Our target is a thioesterase from Hyphomicrobiales, with this sequence: MAVEARRLEPVDGVFGIAAASRVLIETLPSWMQELGLLVEAVEAGRPASAPPDWQPGAIVRLPFSVRLARGGIVCSQALMAAADTAMALACAAVWNGQRPTSAVDQTIHFLRPANVDILADARIVRIGRNTVFGRVSLSSAVDGREIGMVSTAYAIL

We start from this 67-residue minibinder: MSSDEKLILQILRQIKEGGDKYPEIIIKQIKSFLKEGIKISKKILKKMIKEAENQPEVLEVLEKLLK

This is the structural model for those sequences.
């Protein structure tokens, strides 16, 4: 028997910012909640103004904090946590709820240091029968400069 | 404490810590939560207004809710 996904009920069939924010509060352990992650956008369906290469996803903001910095620069652990969280929300948006997953591979390339808020823009690249492939762009909230790029693969349990 | 109460208290914390940095995001969250039927108690709303005294964009939204 397949393990049934734990679901959070969306309001009237729209998985939006409030639903995603509830996922964070209800599923992240307290130390993760101290990162202060903010759901900035949820894009379960294609917006009217979307570019041709648009993919469903979620955007999470990681506020800059000296608690999360080493030498004044946001630490890599916080960046990876933001990226993973954004991907979980992207999946929840597509599935209109959460499903159990296990990370298979997460590869991050750190392109530039940052001492500003970071946007983690997570996109679903492909959902196969048992696997989700995703991409997260980490960028400066101030000027859009790319801070890191993440490739992800999750097994659907 | 309910998930709705936790969400509203999170907004209060964001006003305290970052309302001058990203008022548009805070406003977007407030409007989204209200659209989804989340209620803000008058007690908490007054705390939000006090914390937003130097954040005119956020304050404007909050003061409309008080009335």
């Amino acid at each position: 028997m397949a393990v049934e996904a734990r679901r959070l009920e969306p309001v009237d069939g729209v998985f939006g910012i409030a639903a995603a924010s509830r996922v964070l509060i209800e599923t992240l352990p307290s130390w993760m909640q101290e990162l202060g992650l903010l759901v900035e956008a949820v894009e379960a369906g294609r917006p009217a103004s979307a570019p041709p290469d648009w993919q469903p996803g979620a955007i999470v903001r990681l506020p800059f904090s000296v608690r999360l910095a080493r030498g004044g620069i946001v630490c890599s652990q916080a960046l990876m946590a933001a990226a993973d969280t954004a991907m979980a929300l992207a999946c929840a948006a597509v599935w209109n709820g959460q499903r159990p997953t296990s990370a298979v591979d997460q590869t991050i390339h750190f392109l530039r240091p940052a001492n500003v808020d970071i946007l983690a823009d997570a996109r679903i690249v492909r959902i196969g029968r048992n696997t989700v492939f995703g991409r997260v762009s980490l960028s400066s909230a101030v000027d859009g400069r790319e801070i890191g790029m993440v490739s992800t693969a999750y097994a659907i349990l | 404490m309910s998930s709705d109460e936790k969400l509203i208290l999170q907004i209060l914390r964001q006003i305290k810590e970052g309302g001058d940095k990203y008022p548009e995001i805070i406003i977007k969250q407030i409007k989204s939560f209200l659209k989804e039927g989340i209620k803000i108690s008058k007690k908490i709303l007054k705390k939000m207004i006090k914390e937003a005294e130097n954040q005119p964009e956020v304050l404007e939204v909050l003061e409309k809710l008080l009335k």

The site on the target combines a helical stretch (Ile17, Ala18, Ala19, Ser21, Arg22, Leu24, Ile25 and Glu26), strand residues Leu38 to Ala41 and Arg61, and loop residues Gly16, Gly36, Leu37, Pro63 and Asp117. The structures and outcomes you will see are all computed predictions, untested by experiment.

Each step edits the best binder so far, which we call the template. Our first template has no reliably predicted position on the target.

## Step 1: positions 25 and 32

Carrying Ile25→Glu and Ser32→Val, both in the binder's second helix, the modelled complex appears less stable than the template's. Neither design settles into a dependable pose, so contacts cannot tell us why. We keep the starting sequence.

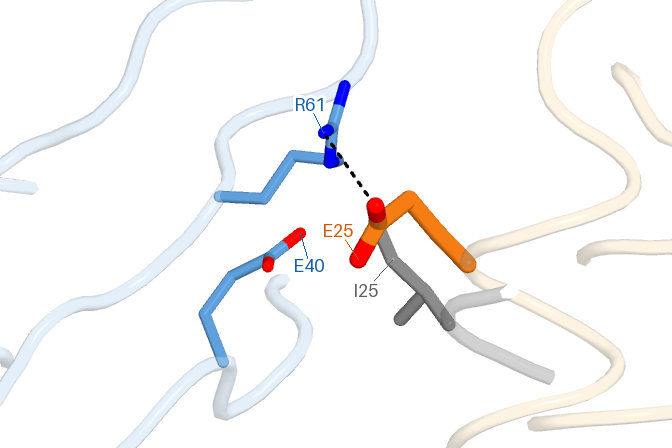
Ile25→Glu with target Glu40 and Arg61; in the close-ups, the old side chain is gray, the new one orange and the target's residues blue. In every panel, a dashed line is a polar contact in that particular model; the text counts only contacts that most of the models share.

## Step 2: positions 14, 25 and 33

The variant with Gln14→Ala in the first helix, plus Ile25→Glu and Phe33→Met in the second, shows reduced predicted binding. Its placement is again uncertain. Both steps put a negative charge at binder position 25, which makes glutamate a suspect, though never one tried alone.

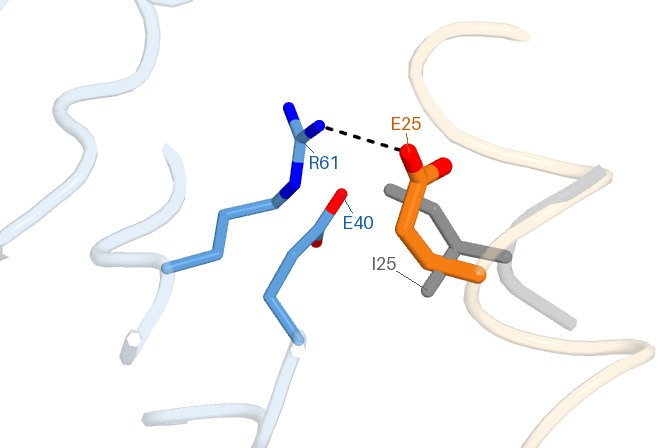
Ile25→Glu with target Glu40 and Arg61.

## Step 3: positions 3 and 10

For Ser3→Thr and Gln10→Lys, both in the first helix, predicted affinity improves on the template. We now have a credible pose. Thr3 rests against the target's Arg22, Ile25 and Glu26 and hydrogen-bonds to that glutamate, while Lys10 hydrogen-bonds to the backbone of target Leu37.

Threonine keeps serine's hydroxyl and adds a methyl for packing, and lysine offers a long reach to a backbone carbonyl. Either could be anchoring the helix, and we carry both forward.

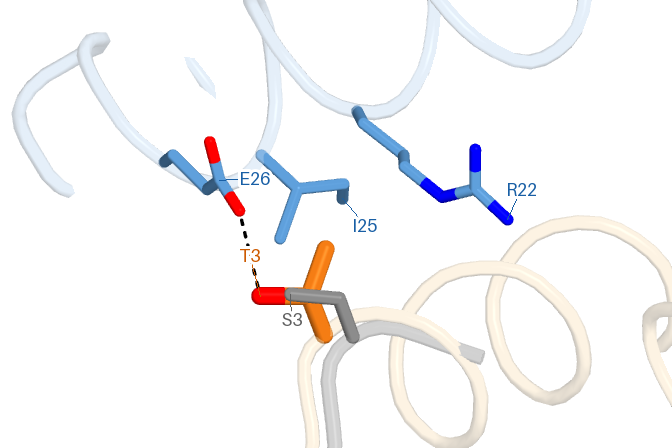
Ser3→Thr with target Arg22, Ile25 and Glu26.

## Step 4: positions 36 and 38

With Glu36→His and Ile38→Tyr, the complex is predicted to be much less stable. In the template, Glu36 in the second helix lies against target Ala18, and Ile38 in the following loop against target Arg22. The variant has no dependable pose, perhaps because rings fit poorly along this edge. The template stays.

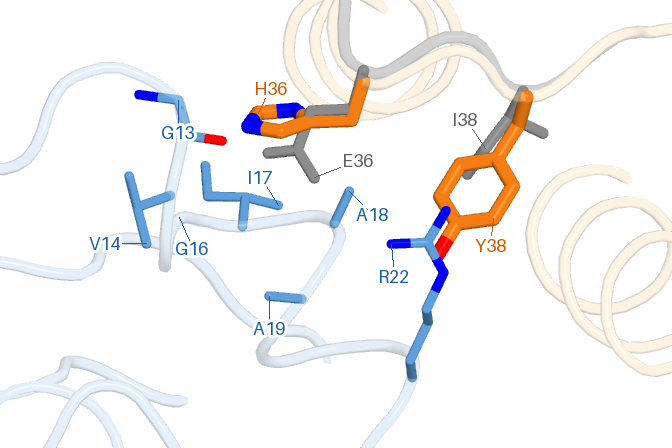
Glu36→His and Ile38→Tyr, laid onto the earlier design's pose, with target residues including Ile17, Ala18, Ala19 and Arg22.

## Step 5: positions 7 and 29

The Leu7→Val, Gln29→Met variant is expected to bind more weakly. Leu7, in the first helix, had been nestled against the target's Ser21, Arg22 and Ile25, and Gln29, in the second, hydrogen-bonded to the backbone of target Val39. Now the pose is uncertain. Methionine's side chain cannot donate that bond, a plausible cost, but we cannot separate it from the shortening at position 7.

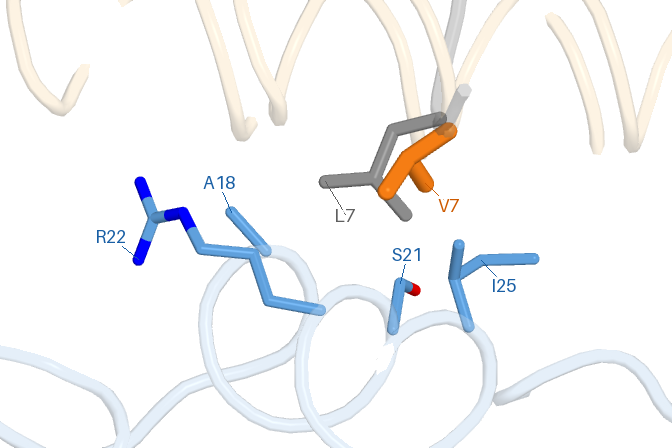
Leu7→Val with target Ala18, Ser21, Arg22 and Ile25.

## Step 6: positions 28 and 36

For Lys28→Arg and Glu36→Ala in the second helix, computed affinity declines. The template's Lys28 lies along target Ile17 and hydrogen-bonds to the backbone of target Glu40, while Glu36 covers target Ala18. The variant cannot be placed reliably. Arginine preserves the charge but changes the geometry of the tip, and alanine offers less surface, so either might matter.

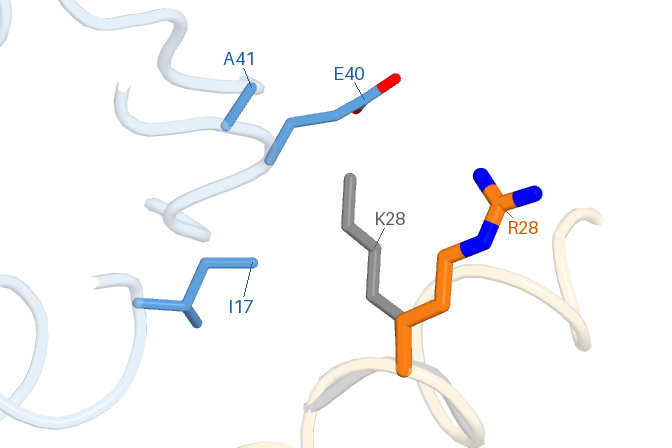
Lys28→Arg, laid onto the earlier design's pose, with target Ile17, Glu40 and Ala41.

## Step 7: positions 7 and 28

Carrying Leu7→Trp and Lys28→Tyr, the modelled complex appears far less stable, and its pose becomes doubtful. Tryptophan may be too bulky for leucine's place against the target helix. Tyrosine, meanwhile, lacks the flexible chain and amine with which lysine reached the backbone of target Glu40. We keep neither.

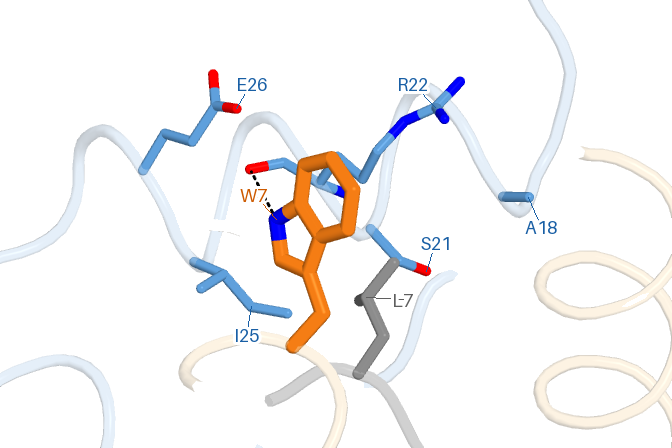
Leu7→Trp with target Ala18, Ser21, Arg22, Ile25 and Glu26.

## Step 8: positions 4 and 14

The variant with Asp4→Ala and Gln14→Met, both in the first helix, shows weaker predicted binding. Asp4 had formed a salt bridge with target Arg22, and Gln14 had leaned on target Leu38. No clear pose survives. Methionine could in principle suit a leucine neighbour, whereas alanine cannot pair with arginine, so the lost charge is a reasonable guess at the cause.

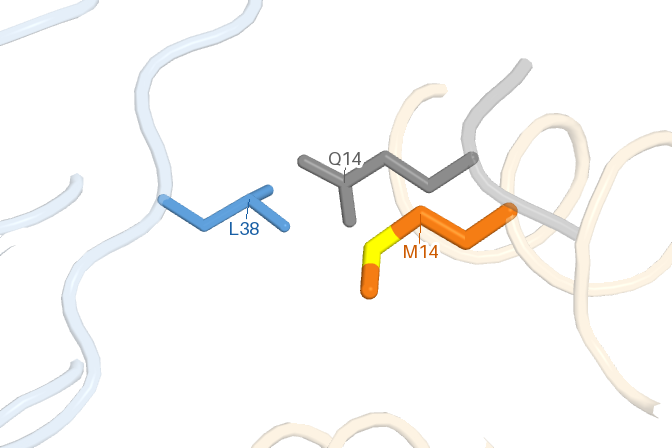
Gln14→Met with target Leu38.

## Step 9: positions 10 and 38

With Lys10→Phe and Ile38→Met, predicted affinity falls sharply, and the binder's placement becomes unreliable. Phenylalanine has no donor to replace lysine's hydrogen bond to the backbone of target Leu37. Methionine exchanges the branched shape that sat against target Arg22 for a floppier chain. Both could contribute, and the template stands.

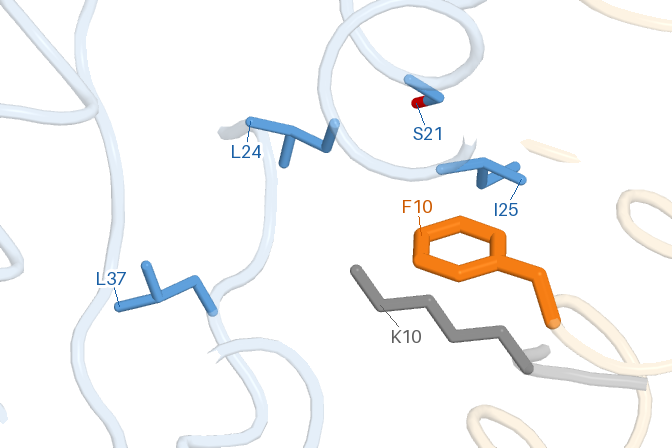
Lys10→Phe with target Ser21, Leu24, Ile25 and Leu37.

## Step 10: positions 25 and 32

Carrying Ile25→Leu and Ser32→Ala, the modelled complex appears more stable. The binder's Ile25 touched target Glu40; leucine keeps that contact and also reaches target Leu38. Ala32 meets target Ile17 just as serine did, but with a nonpolar surface. Both new residues also favor helices, which may help.

Binder Gln29 loses its hydrogen bond to the backbone of target Val39, yet this becomes our template. The neighbouring Glu40 also suggests that glutamate at binder position 25 may have met charge repulsion earlier.

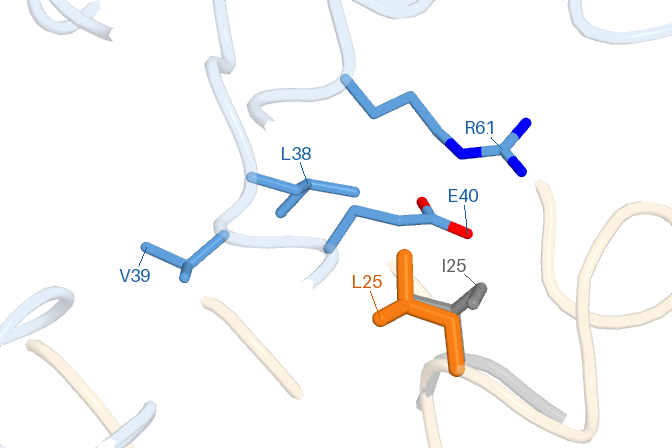
Ile25→Leu with target Leu38, Val39, Glu40 and Arg61.

## Step 11: positions 7 and 14

The Leu7→Gln, Gln14→Glu variant shows greatly reduced predicted binding, with no trustworthy pose. A polar amide replaces the leucine beside the target's Ser21, Arg22 and Ile25, and a charge replaces the neutral residue against target Leu38. Both are probably costly to shield from water, so this fits a preference for uncharged, largely nonpolar packing here.

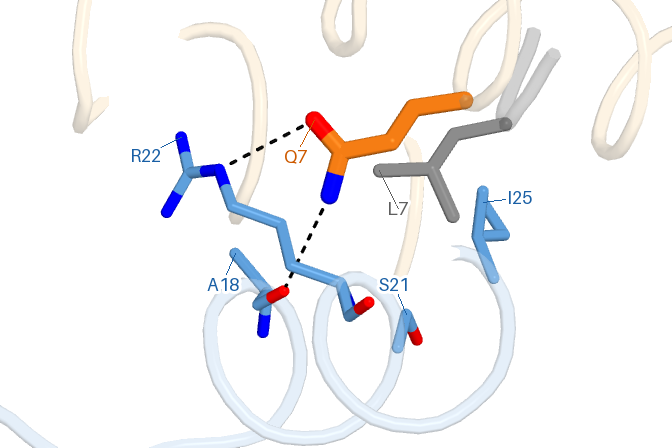
Leu7→Gln with target Ala18, Ser21, Arg22 and Ile25.

## Step 12: positions 29 and 34

For Gln29→His and Leu34→Val in the second helix, predicted affinity rises markedly. Gln29 had only grazed the target's Ile17, Leu38 and Val39. Histidine sits against Ile17 and Val39 and restores the hydrogen bond to the Val39 backbone, its compact ring supplying both a packing face and a donor.

Position 34 makes no lasting target contact before or after. Histidine is therefore the likelier cause, although valine could act through the binder's fold. We keep both.

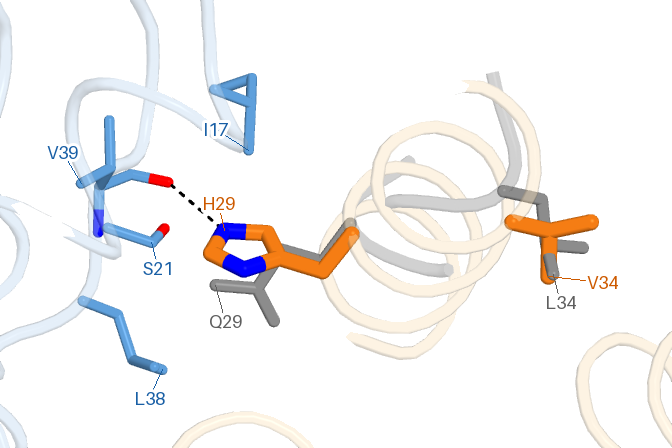
Gln29→His and Leu34→Val with target Ile17, Ser21, Leu38 and Val39.

## Step 13: positions 7 and 28

With Leu7→Arg and Lys28→Arg, the complex is predicted to be far less stable, and its pose is no longer clear. Leucine's contacts with the target's Ser21 and Ile25 are at stake, as is lysine's hold on target Ile17 and the Glu40 backbone. Arginine at position 7 also brings positive charge near target Arg22, which may be unfavorable.

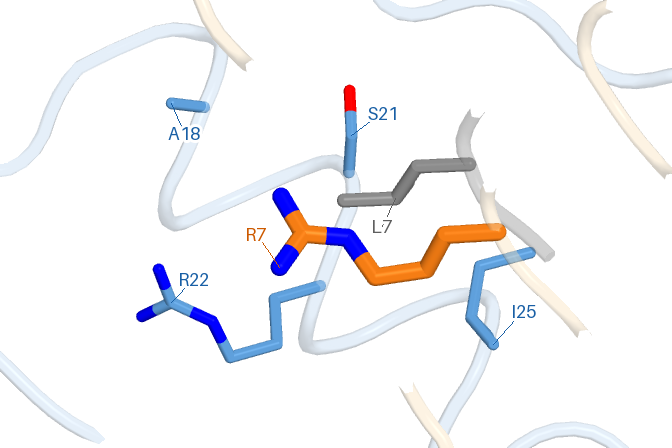
Leu7→Arg with target Ala18, Ser21, Arg22 and Ile25.

## Step 14: positions 7 and 29

The Leu7→Val, His29→Tyr variant is expected to bind much more weakly. Val7 touches the target's Ser21 and Arg22 but gives up target Ile25. Tyr29 retains histidine's contacts and even adds a hydrogen bond to target Ser21.

But look further along the binder: Ala32 loses target Ile17, Phe33 loses Ser21, and Glu36 loses Ala18. The longer ring may prop the second helix away from the surface. We stay with the template.

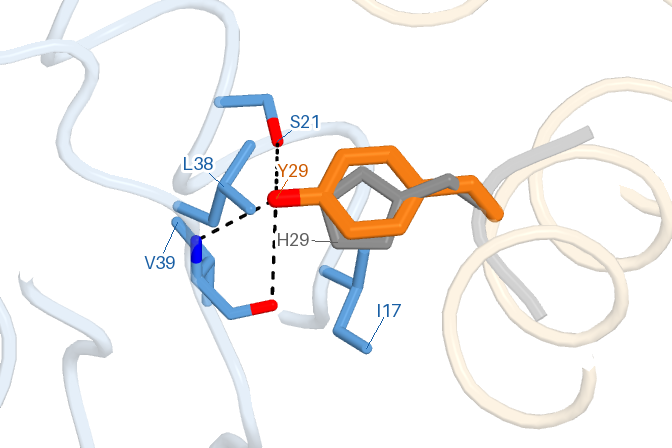
His29→Tyr with target Ile17, Ser21, Leu38 and Val39.

## Step 15: positions 14 and 25

For Gln14→Glu and Leu25→Val, computed affinity drops. Both positions keep their target partners, Leu38 for Glu14, and Leu38 and Glu40 for Val25. Binder His29 gains contact with target Leu38, but Lys28 loses its bond to the target's Glu40 backbone, and Ala32 and Phe33 leave target Ile17 and Ala18, respectively. The shorter valine or the new charge may be shifting the second helix.

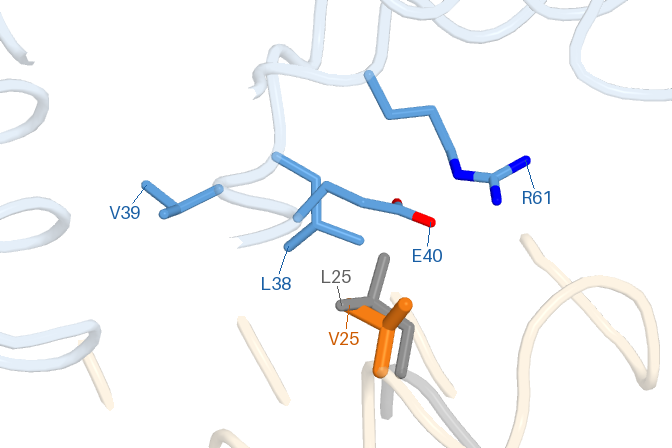
Leu25→Val with target Leu38, Val39, Glu40 and Arg61.

## Step 16: positions 7, 18 and 33

Carrying Leu7→Val, Gly18→Asn and Phe33→Tyr, the modelled complex appears more stable. Val7 keeps leucine's contacts with the target's Ser21 and Ile25 and adds Arg22. Tyr33 stays on target Ala18 but releases Ser21, and position 18, in the first helix, remains off the interface. Elsewhere, binder His29 picks up target Leu38, and binder Ile38 meets target Arg22.

We adopt all three without knowing which deserves credit. Valine evidently can work at position 7, which shifts suspicion in steps 5 and 14 toward the edits at position 29.

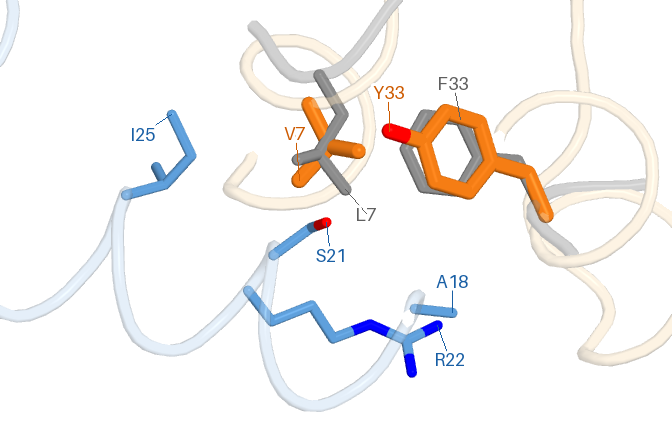
Leu7→Val and Phe33→Tyr with target Ala18, Ser21, Arg22 and Ile25.

## Step 17: positions 8 and 24

The Ile8→Ser, Glu24→Asp variant shows a large loss in predicted binding. Neither position holds a steady target contact, before or after. Yet binder Thr3 leaves the target's Ile25 and Glu26, and Asp4 loses its salt bridge to target Arg22. New contacts, from Lys10 to target Ile25 and from Tyr33 to target Ser21, do not compensate.

The effect is presumably indirect: serine may remove hydrophobic support from the first helix, and aspartate is a poorer helix former than glutamate. We leave both behind.

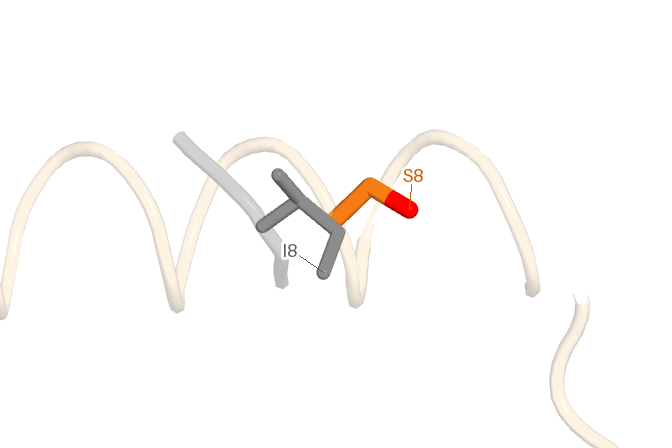
Ile8→Ser, with no target residue close enough to be drawn.

## Step 18: positions 1 and 27

For Met1→Pro at the binder's N-terminus and Ile27→Val in the second helix, predicted affinity is about level with the template. Neither position engages the target consistently in either design. Binder Tyr33 gains packing and a hydrogen bond with target Ser21, without evident benefit, and the template is retained.

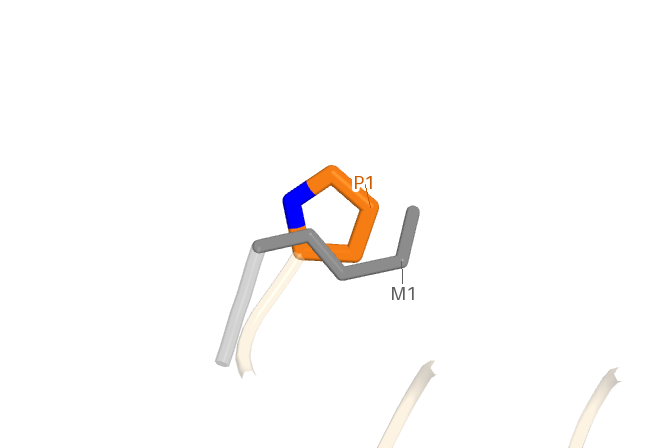
Met1→Pro, with no target residue close enough to be drawn.

## What this target wants

The best design comes from step 16 and carries Ser3→Thr, Leu7→Val, Gln10→Lys, Gly18→Asn, Ile25→Leu, Gln29→His, Ser32→Ala, Phe33→Tyr and Leu34→Val. It has a well-defined modelled interface and is predicted to bind far better than the start.

Here is its sequence: MSTDEKVILKILRQIKENGDKYPELIIKHIKAYVKEGIKISKKILKKMIKEAENQPEVLEVLEKLLK

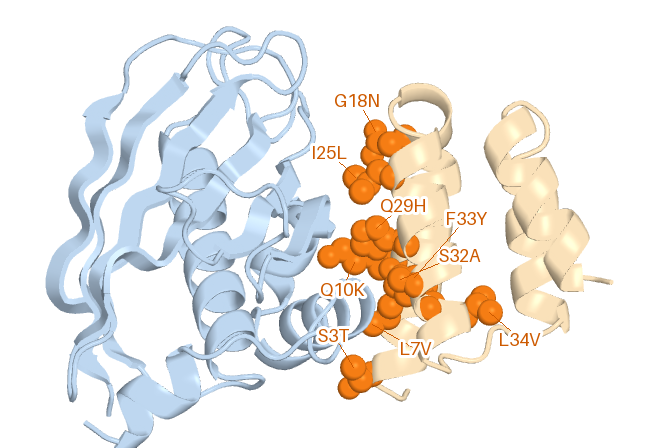
The whole final complex, with the target pale blue, the binder pale orange and side chains that differ from the start as orange spheres.

Because edits always came in groups, these preferences are inferences. Against the target's helix, the predictions favor a small hydroxyl-bearing residue at binder position 3 for Glu26, an acid at 4 for Arg22, and a modest aliphatic side chain at 7, with Lys6 also resting on target Ile25. Binder Tyr33 and Glu36 cover target Ala18, and binder Ile38 flanks Arg22.

Along the target's strand and adjoining loop, they favor donors to the backbone: binder Lys10 to Leu37, His29 to Val39, and Lys28 to Glu40. Around these, binder Gln14, Tyr22 and Leu25 pack against target Leu38, a small Ala32 meets target Ile17, and Lys21 pairs with target Asp117. Positions 6, 21 and 22 were never varied.

The predictions argue against bulky, polar or charged residues at binder position 7, acids at 14 or 25, methionine or tyrosine at 29, and replacing Asp4, Lys10, Lys28, Glu36 or Ile38. They also favor leaving Ile8 and Glu24 in place, since residues away from the target may be what holds the contacting helices in position.